# An antibody Fv against a DNA polymerase beta subunit

The surface this binder covers is formed by two helices and a neighboring loop, where hydrophobic side chains lie close to arginines. It belongs to DNA polymerase subunit beta from Alphaproteobacteria, possibly a single domain of that protein. Every structure and outcome here is a computed prediction, with no experimental check.

The target sequence: MIDERNIQQIGTLLAEAIGPSRIILFGSFARGDAREESDLDLLVVEPAVENRVREITRLQQLLRPLRIPVDLLVCSVAEMEERRTYSSGAIYWALQEGRIIHDSLG

The starting Fv: VH: QVQLVQSGAEVKKPGASVKLSCKASGFTSLDYAISWVRQAPGQGLEWMGEIHMKYLIPNYAQKFQGRVTITADTSTSTAYMELSSLRSEDTAVYYCARVLWVPNEDVPGELIFYIDSWGQGTLVTVSS VL: DIQMTQSPSSLSASVGDKVTITCHASQGINNNLAWYQQKPGKAPKPLIYAASSLQSGVPSRFSGGGSGADYTLTISSLQPEDFATYYCQQGYSLPVTFGQGTKVEIK

Predicted starting complex, target first:
Amino acid sequence: MIDERNIQQIGTLLAEAIGPSRIILFGSFARGDAREESDLDLLVVEPAVENRVREITRLQQLLRPLRIPVDLLVCSVAEMEERRTYSSGAIYWALQEGRIIHDSLG
Amino acid sequence: QVQLVQSGAEVKKPGASVKLSCKASGFTSLDYAISWVRQAPGQGLEWMGEIHMKYLIPNYAQKFQGRVTITADTSTSTAYMELSSLRSEDTAVYYCARVLWVPNEDVPGELIFYIDSWGQGTLVTVSS
Amino acid sequence: DIQMTQSPSSLSASVGDKVTITCHASQGINNNLAWYQQKPGKAPKPLIYAASSLQSGVPSRFSGGGSGADYTLTISSLQPEDFATYYCQQGYSLPVTFGQGTKVEIK
Repeated sequence: MIDERNIQQIGTLLAEAIGPSRIILFGSFARGDAREESDLDLLVVEPAVENRVREITRLQQLLRPLRIPVDLLVCSVAEMEERRTYSSGAIYWALQEGRIIHDSLG
Repeated sequence: QVQLVQSGAEVKKPGASVKLSCKASGFTSLDYAISWVRQAPGQGLEWMGEIHMKYLIPNYAQKFQGRVTITADTSTSTAYMELSSLRSEDTAVYYCARVLWVPNEDVPGELIFYIDSWGQGTLVTVSS
Repeated sequence: DIQMTQSPSSLSASVGDKVTITCHASQGINNNLAWYQQKPGKAPKPLIYAASSLQSGVPSRFSGGGSGADYTLTISSLQPEDFATYYCQQGYSLPVTFGQGTKVEIK
């Protein structure tokens, strides 16, 4: 099972591919109750996101050679601010329960 | 010419640790992983774990979780495997192997992982 | 974990024989299958990756086939240097697992 050092390295890898970003760990790894089969749940916040599905695909492909089960969500800063106050969906729960592992948003 | 050169044979007592090295040469990029695979006398092959040589992220077999640590030094293209709390059943030849990947042409978005090169092996003997 | 079962465990054959070894995975592995040759006291040698792709420098008498959960290694005309133990390996999911091996011996 991956540890905190590995999680930070994945955050750095993603940040290098994106530029300015905030990466939020959530789910079982953030709560500290992850199991061997648990996915690593990450929310990636970018200044702007032209096409969310395409960006998730790009980042997923970057991570595939690492052979780690990762579940990625991507949103814009604008979407993050909107979802912070609206109590539904995975992005809302990631913002409520998650832990920031990388933050280079200006 | 790609080569994986491993450190020399080791003799250890139960309870000790061993740290093996695997130096990669002839490679032009760090976009590969190094797996560690062991083979006890007269037995088959057993995967222990691997490390991505560029990002230094390891994966471990659950059987060895807590006893094995896999690391690497990118400046020398060298991977290391440390196995602790040795017991007699850890007596084996330990191989490092280079893992590459190609797109799966039948399943878009998937990769196929394979070994294209093996080190010469390092015998570790654990005896009282 | 994905269990890999080779058949047969051993076989005896003569130079010139056609040899077929099978490998069964406990689930589909989407052609994430490789074959290795190992001689006594030596490291394994890569033969085939992606179920059917020949590794560089491997003689054309070696071929791989199959799909899903069932795969084969075929040696079309056995040569003296082919007496060895052969292993299949899945790379579909971690942990990486190997078959138990097939020993090919001279008759």

Residues are numbered sequentially along each chain, without an antibody numbering scheme. Binder residues are called heavy or light, and each variant is made from, and compared with, the best design so far.

## Around target Arg67 and Leu13

Heavy Glu50, in CDR-H2, forms a salt bridge with target Arg67. What happens with Glu50Tyr? Predicted affinity falls sharply, and the calculation finds no reliable pose. Tyrosine is bulkier and uncharged, so it probably cannot replace the carboxylate as the arginine's partner.

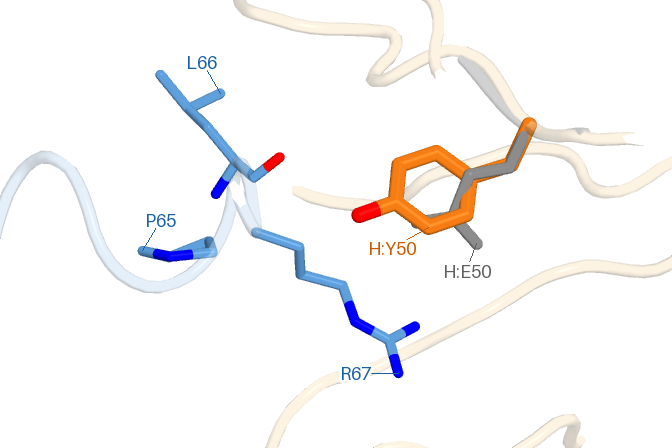
Heavy Glu50Tyr is laid onto the earlier pose near target Pro65, Leu66 and Arg67, with the old side chain gray, the new one orange and the target blue. These views use one predicted model apiece and draw its polar contacts as dashes; the text counts only contacts that most of the models share.

Heavy Tyr55, in CDR-H2, lies against target Leu13 and Leu66, while heavy Phe113, in CDR-H3, covers target Pro65 and Arg67. How do Tyr55Lys and Phe113Tyr fare together? The pair is strongly disfavored by the calculation, and its placement is uncertain. A charge beside the leucines could be costly, as could the added hydroxyl at 113.

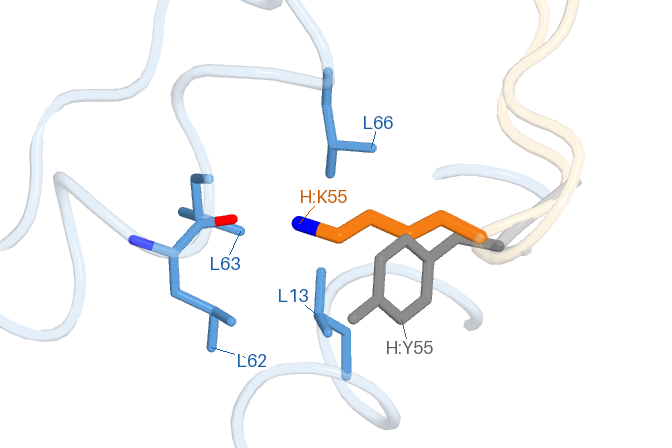
Heavy Tyr55Lys is overlaid on the earlier pose with target Leu13, Leu62, Leu63 and Leu66.

Light Leu94, in CDR-L3, rests against target Arg67. What does an acid do here, in Leu94Glu? It is predicted to be highly damaging, leaving no dependable model of the complex. Opposite charges can attract, but arginine also has a hydrocarbon stem, and leucine may suit that better. Heavy Glu50 already supplies an acid.

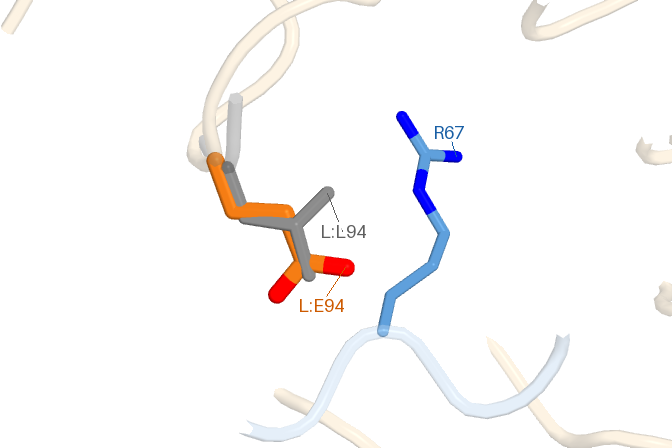
Light Leu94Glu is overlaid on the earlier pose beside target Arg67.

Heavy Trp101, in CDR-H3, and heavy Phe113 both touch target Pro65, with Phe113 also reaching Arg67. What follows from Trp101Val with Phe113Met? The modelled interface deteriorates greatly, and no clear pose emerges. Proline stacks well against aromatic faces, and this variant removes both rings, though their separate importance is unknown.

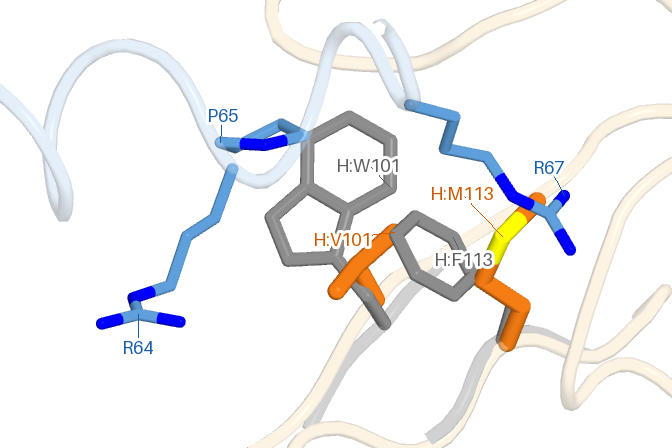
Heavy Trp101Val and Phe113Met are placed on the earlier pose near target Arg64, Pro65 and Arg67.

Now take heavy Tyr55Leu, facing target Leu13 and Leu66, with heavy Phe113Tyr, over target Pro65 and Arg67. How does this pairing compare? It is predicted to be severely deleterious, with no trustworthy docking. Leucine keeps position 55 hydrophobic but lacks the ring's reach. Because Phe113Tyr accompanies both the lysine and the leucine, it could also explain both results.

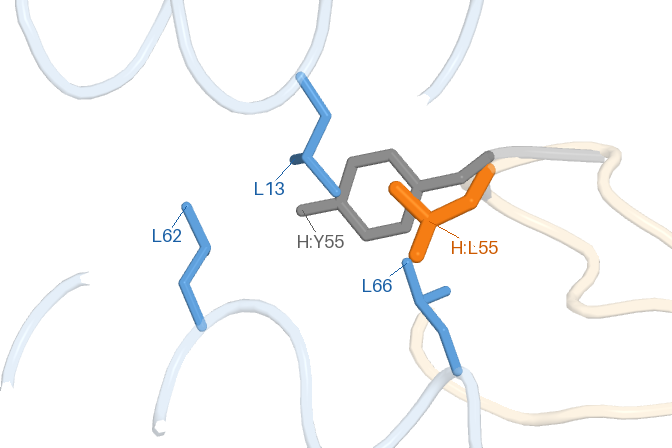
Heavy Tyr55Leu is placed on the earlier pose with target Leu13, Leu62 and Leu66.

Heavy Glu50Asp shortens the acid paired with target Arg67, and heavy Phe113Val replaces the ring over target Pro65 and Arg67. What is their joint effect? Predicted affinity drops steeply, and the binder cannot be placed with confidence. Aspartate may fall short of the arginine, valine may leave a gap, or both.

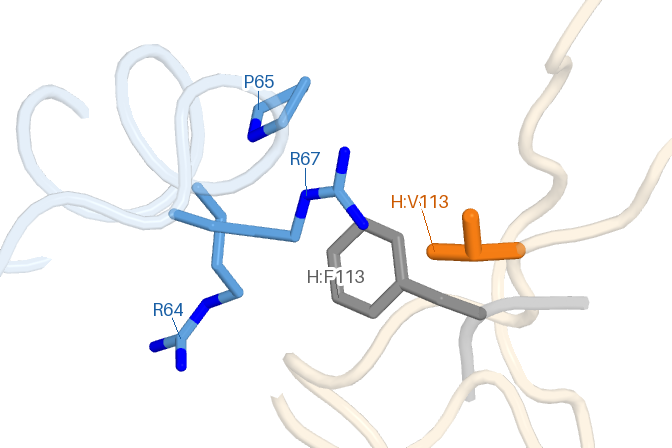
Heavy Phe113Val is shown with target Arg64, Pro65 and Arg67.

Heavy Tyr55His puts a different ring against target Leu13 and Leu66. What does this mutation do alone? The calculation disfavors it heavily and settles on no reliable arrangement. This isolates position 55 and suggests that the leucines prefer tyrosine's broad face to a smaller, more polar ring.

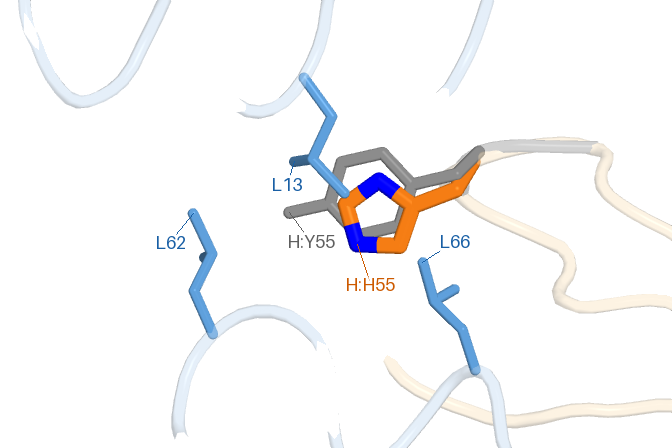
Heavy Tyr55His is superimposed on the earlier pose near target Leu13, Leu62 and Leu66.

And what of heavy Glu50Pro, at the salt bridge to target Arg67? It is predicted to be very damaging, and the pose is again unresolved. Proline removes the charge and constrains the backbone. Taken together, the variants at 50 suggest a need for an acid with glutamate's reach. The starting design remains the best so far.

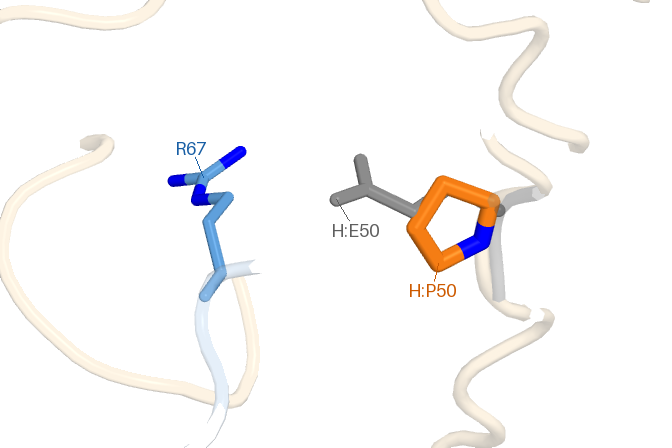
Heavy Glu50Pro is superimposed on the earlier pose beside target Arg67.

## The target's first helix and the rim of the site

Heavy Leu56, in CDR-H2, only grazes target Asn6 and Gln9, and light Leu94 lies on target Arg67. What comes of heavy Leu56Ala with light Leu94Ile? The pair is predicted to be neutral and is not kept. The pose shifts: heavy Ala56 has no consistent contact, and light Ile94 meets the target's own Glu50 and Asn51. A similar outcome can therefore conceal a different interface.

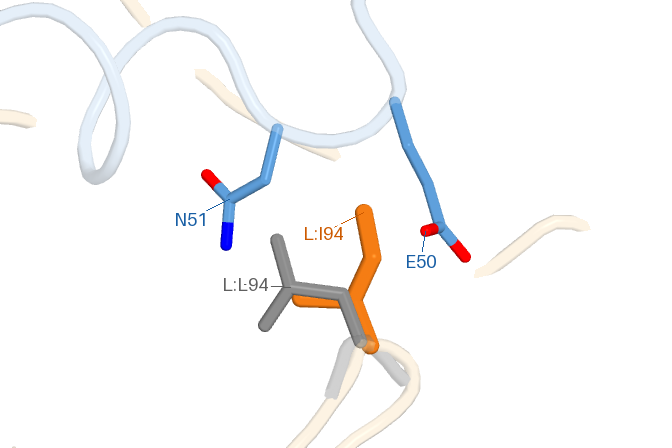
Light Leu94Ile is shown with target Glu50 and Asn51, the old binder laid onto the new pose.

Further along CDR-H2, heavy Pro58 brushes target Asn6, and heavy Asn59 hydrogen-bonds to the backbone of target Leu66. How do Pro58Ala and Asn59Val fare? The modelled interface improves, making this the best design so far.

The backbone of heavy Ala58 now hydrogen-bonds to target Asn6, and heavy Val59 trades its predecessor's bond for packing against target Ile68. Target Met1 gains a backbone-to-backbone bond with heavy Tyr60 and contact with heavy Gln65. Replacing proline frees a backbone NH, which may help, but neither mutation is tested alone.

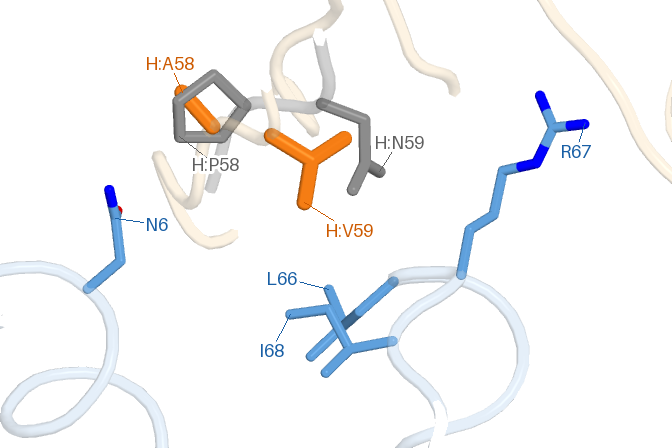
Heavy Pro58Ala and Asn59Val are shown with target Asn6, Leu66, Arg67 and Ile68.

Starting from that design, what happens with heavy Ala58Ser, at the backbone bond to target Asn6, and heavy Phe113Glu, over target Pro65 and Arg67? Predicted affinity falls.

The pose moves and heavy Ser58 loses steady contact. Heavy Glu113 forms a salt bridge with target Arg67, but heavy Glu50 loses its own. Heavy Ile57 leaves target Gln9 and Ile10 for Ile68, while the heavy Leu111 backbone and light Asn32 gain hydrogen bonds to target Arg64. The new acid seems to displace an existing interaction, although the serine may share the blame.

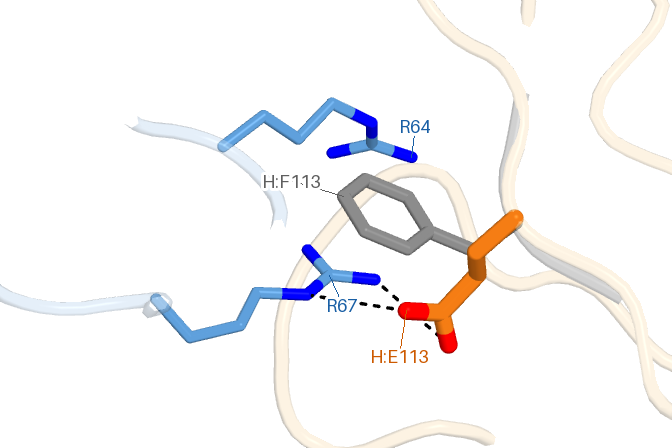
Heavy Phe113Glu is shown with target Arg64 and Arg67, the old binder laid onto the new pose.

Heavy Leu111, in CDR-H3, spans target Arg64 and Pro65. What does Leu111Pro do? It is disfavored by the calculation. The proline keeps contact with Arg64 but misses Pro65. Elsewhere, heavy Ile57 loses target Ile10, and heavy Tyr60 loses its bond to target Met1. A shorter, stiffer residue may alter how the whole binder sits.

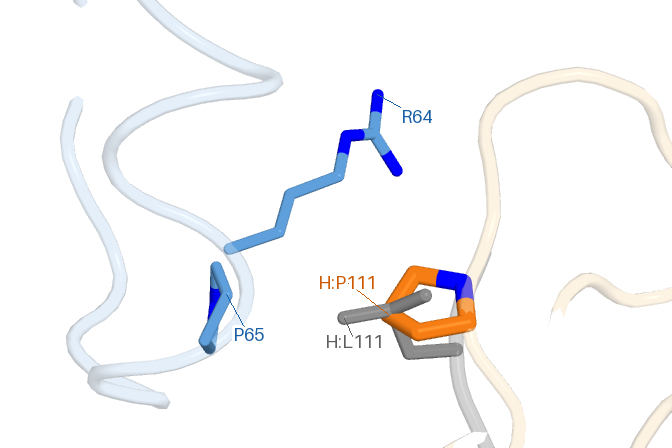
Heavy Leu111Pro is shown with target Arg64 and Pro65.

Heavy Ile57, in CDR-H2, now contacts target Asn6, Gln9, Ile10 and Leu66. How does a larger side chain fare, in Ile57Phe? It is predicted to be advantageous and is carried forward.

The ring keeps those neighbors and reaches target Ile68, while the heavy Leu56 backbone gains a hydrogen bond to target Gln9. Heavy Val59 gives up Ile68, and heavy Tyr60 and Gln65 release target Met1. Filling the space between helix and loop apparently outweighs those losses.

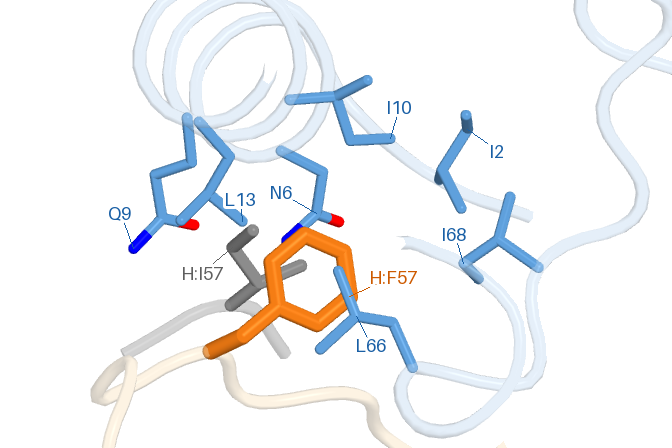
Heavy Ile57Phe is shown among target Ile2, Asn6, Gln9, Ile10, Leu13, Leu66 and Ile68.

In this design heavy Tyr55 rests on target Leu13, and light Val96, in CDR-L3, scarcely reaches target Arg67. What results from heavy Tyr55Asn with light Val96Tyr? The modelled interface deteriorates.

Light Tyr96 both lies against Arg67 and hydrogen-bonds to it, and heavy His52 gains a bond to the backbone of target Pro65. Heavy Asn55, however, only skims target Leu13 and Leu66. Lost hydrophobic cover would fit the other variants at 55, but the effect of Tyr96 alone is unknown.

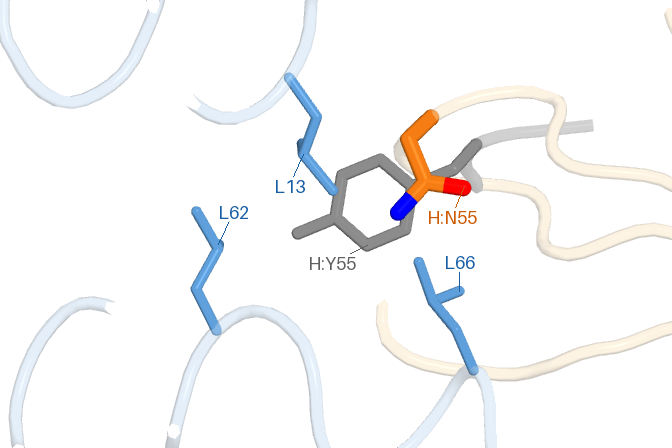
Heavy Tyr55Asn is shown with target Leu13, Leu62 and Leu66.

## Backbone contacts with target Arg64 and Arg67

In CDR-H3, heavy Val102 makes no lasting contact with the target, and the heavy Gly109 backbone hydrogen-bonds to target Arg64. What do Val102Glu and Gly109Ala bring? The pair is predicted to be beneficial and joins the best design so far. Ala109 keeps the bond and Glu102 has no steady partner, so the contacts do not explain the gain. Alanine might restrain the loop, or the acid might complement the arginine-rich surface from a distance.

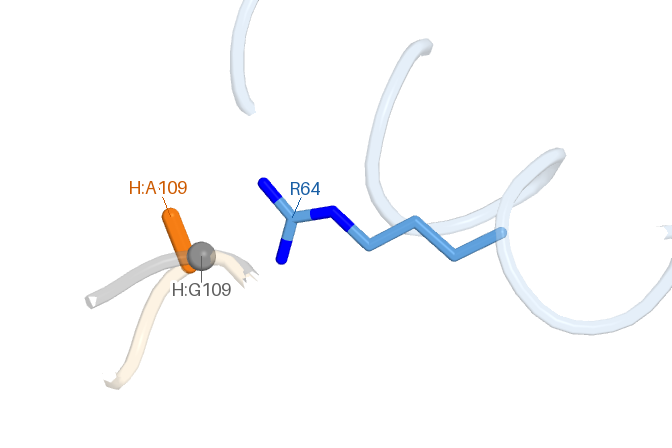
Heavy Gly109Ala is shown beside target Arg64.

Light Gly91, in CDR-L3, hydrogen-bonds to target Arg67 through its backbone. What happens when it acquires a side chain, in Gly91Asn? Predicted affinity falls. Asn91 keeps the backbone bond and adds a side-chain bond to Arg67, so the contacts alone do not account for the decline. Crowding or strain in the loop is a possible cause.

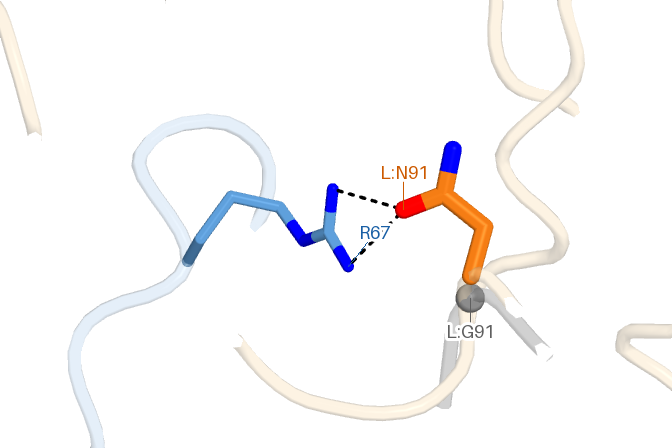
Light Gly91Asn is shown beside target Arg67.

## The interface as a whole

The best design overall carries heavy Ile57Phe, Pro58Ala, Asn59Val, Val102Glu and Gly109Ala, with the light chain unchanged. The calculation places it confidently and favors it greatly over the starting design.

Its sequence: VH: QVQLVQSGAEVKKPGASVKLSCKASGFTSLDYAISWVRQAPGQGLEWMGEIHMKYLFAVYAQKFQGRVTITADTSTSTAYMELSSLRSEDTAVYYCARVLWEPNEDVPAELIFYIDSWGQGTLVTVSS VL: DIQMTQSPSSLSASVGDKVTITCHASQGINNNLAWYQQKPGKAPKPLIYAASSLQSGVPSRFSGGGSGADYTLTISSLQPEDFATYYCQQGYSLPVTFGQGTKVEIK

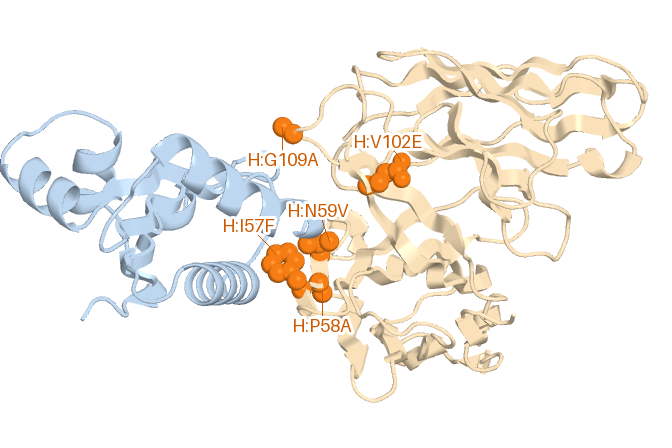
The final complex is shown with the target pale blue, the binder pale orange and the side chains that differ from the start as orange spheres.

The predictions favor a binder that surrounds target Arg67 with glutamate at heavy 50, hydrophobic cover from light Leu94 and heavy Phe113, and a backbone bond from glycine at light 91. Around target Pro65, they favor retaining heavy Trp101, Leu111 and Phe113, although Trp101 and Phe113 are only ever changed alongside other mutations. Heavy His52 also lies against target Pro65 and Leu66, but is never varied.

Along the first helix, the predicted preference is for large rings: tyrosine at heavy 55 against target Leu13, and phenylalanine at heavy 57 reaching from target Ile10 to Leu66 and Ile68. Backbone bonds from heavy Leu56, Ala58 and Ala109 to target Gln9, Asn6 and Arg64, respectively, complete the modelled interface.

The calculations argue against replacing heavy Glu50, putting smaller or more polar residues at heavy 55, introducing proline at heavy 111, and crowding further acids around target Arg67. They also caution against pursuing hydrogen bonds for their own sake: every variant that adds a polar contact to that arginine is disfavored, whereas extending the hydrophobic contact at heavy 57 is favored.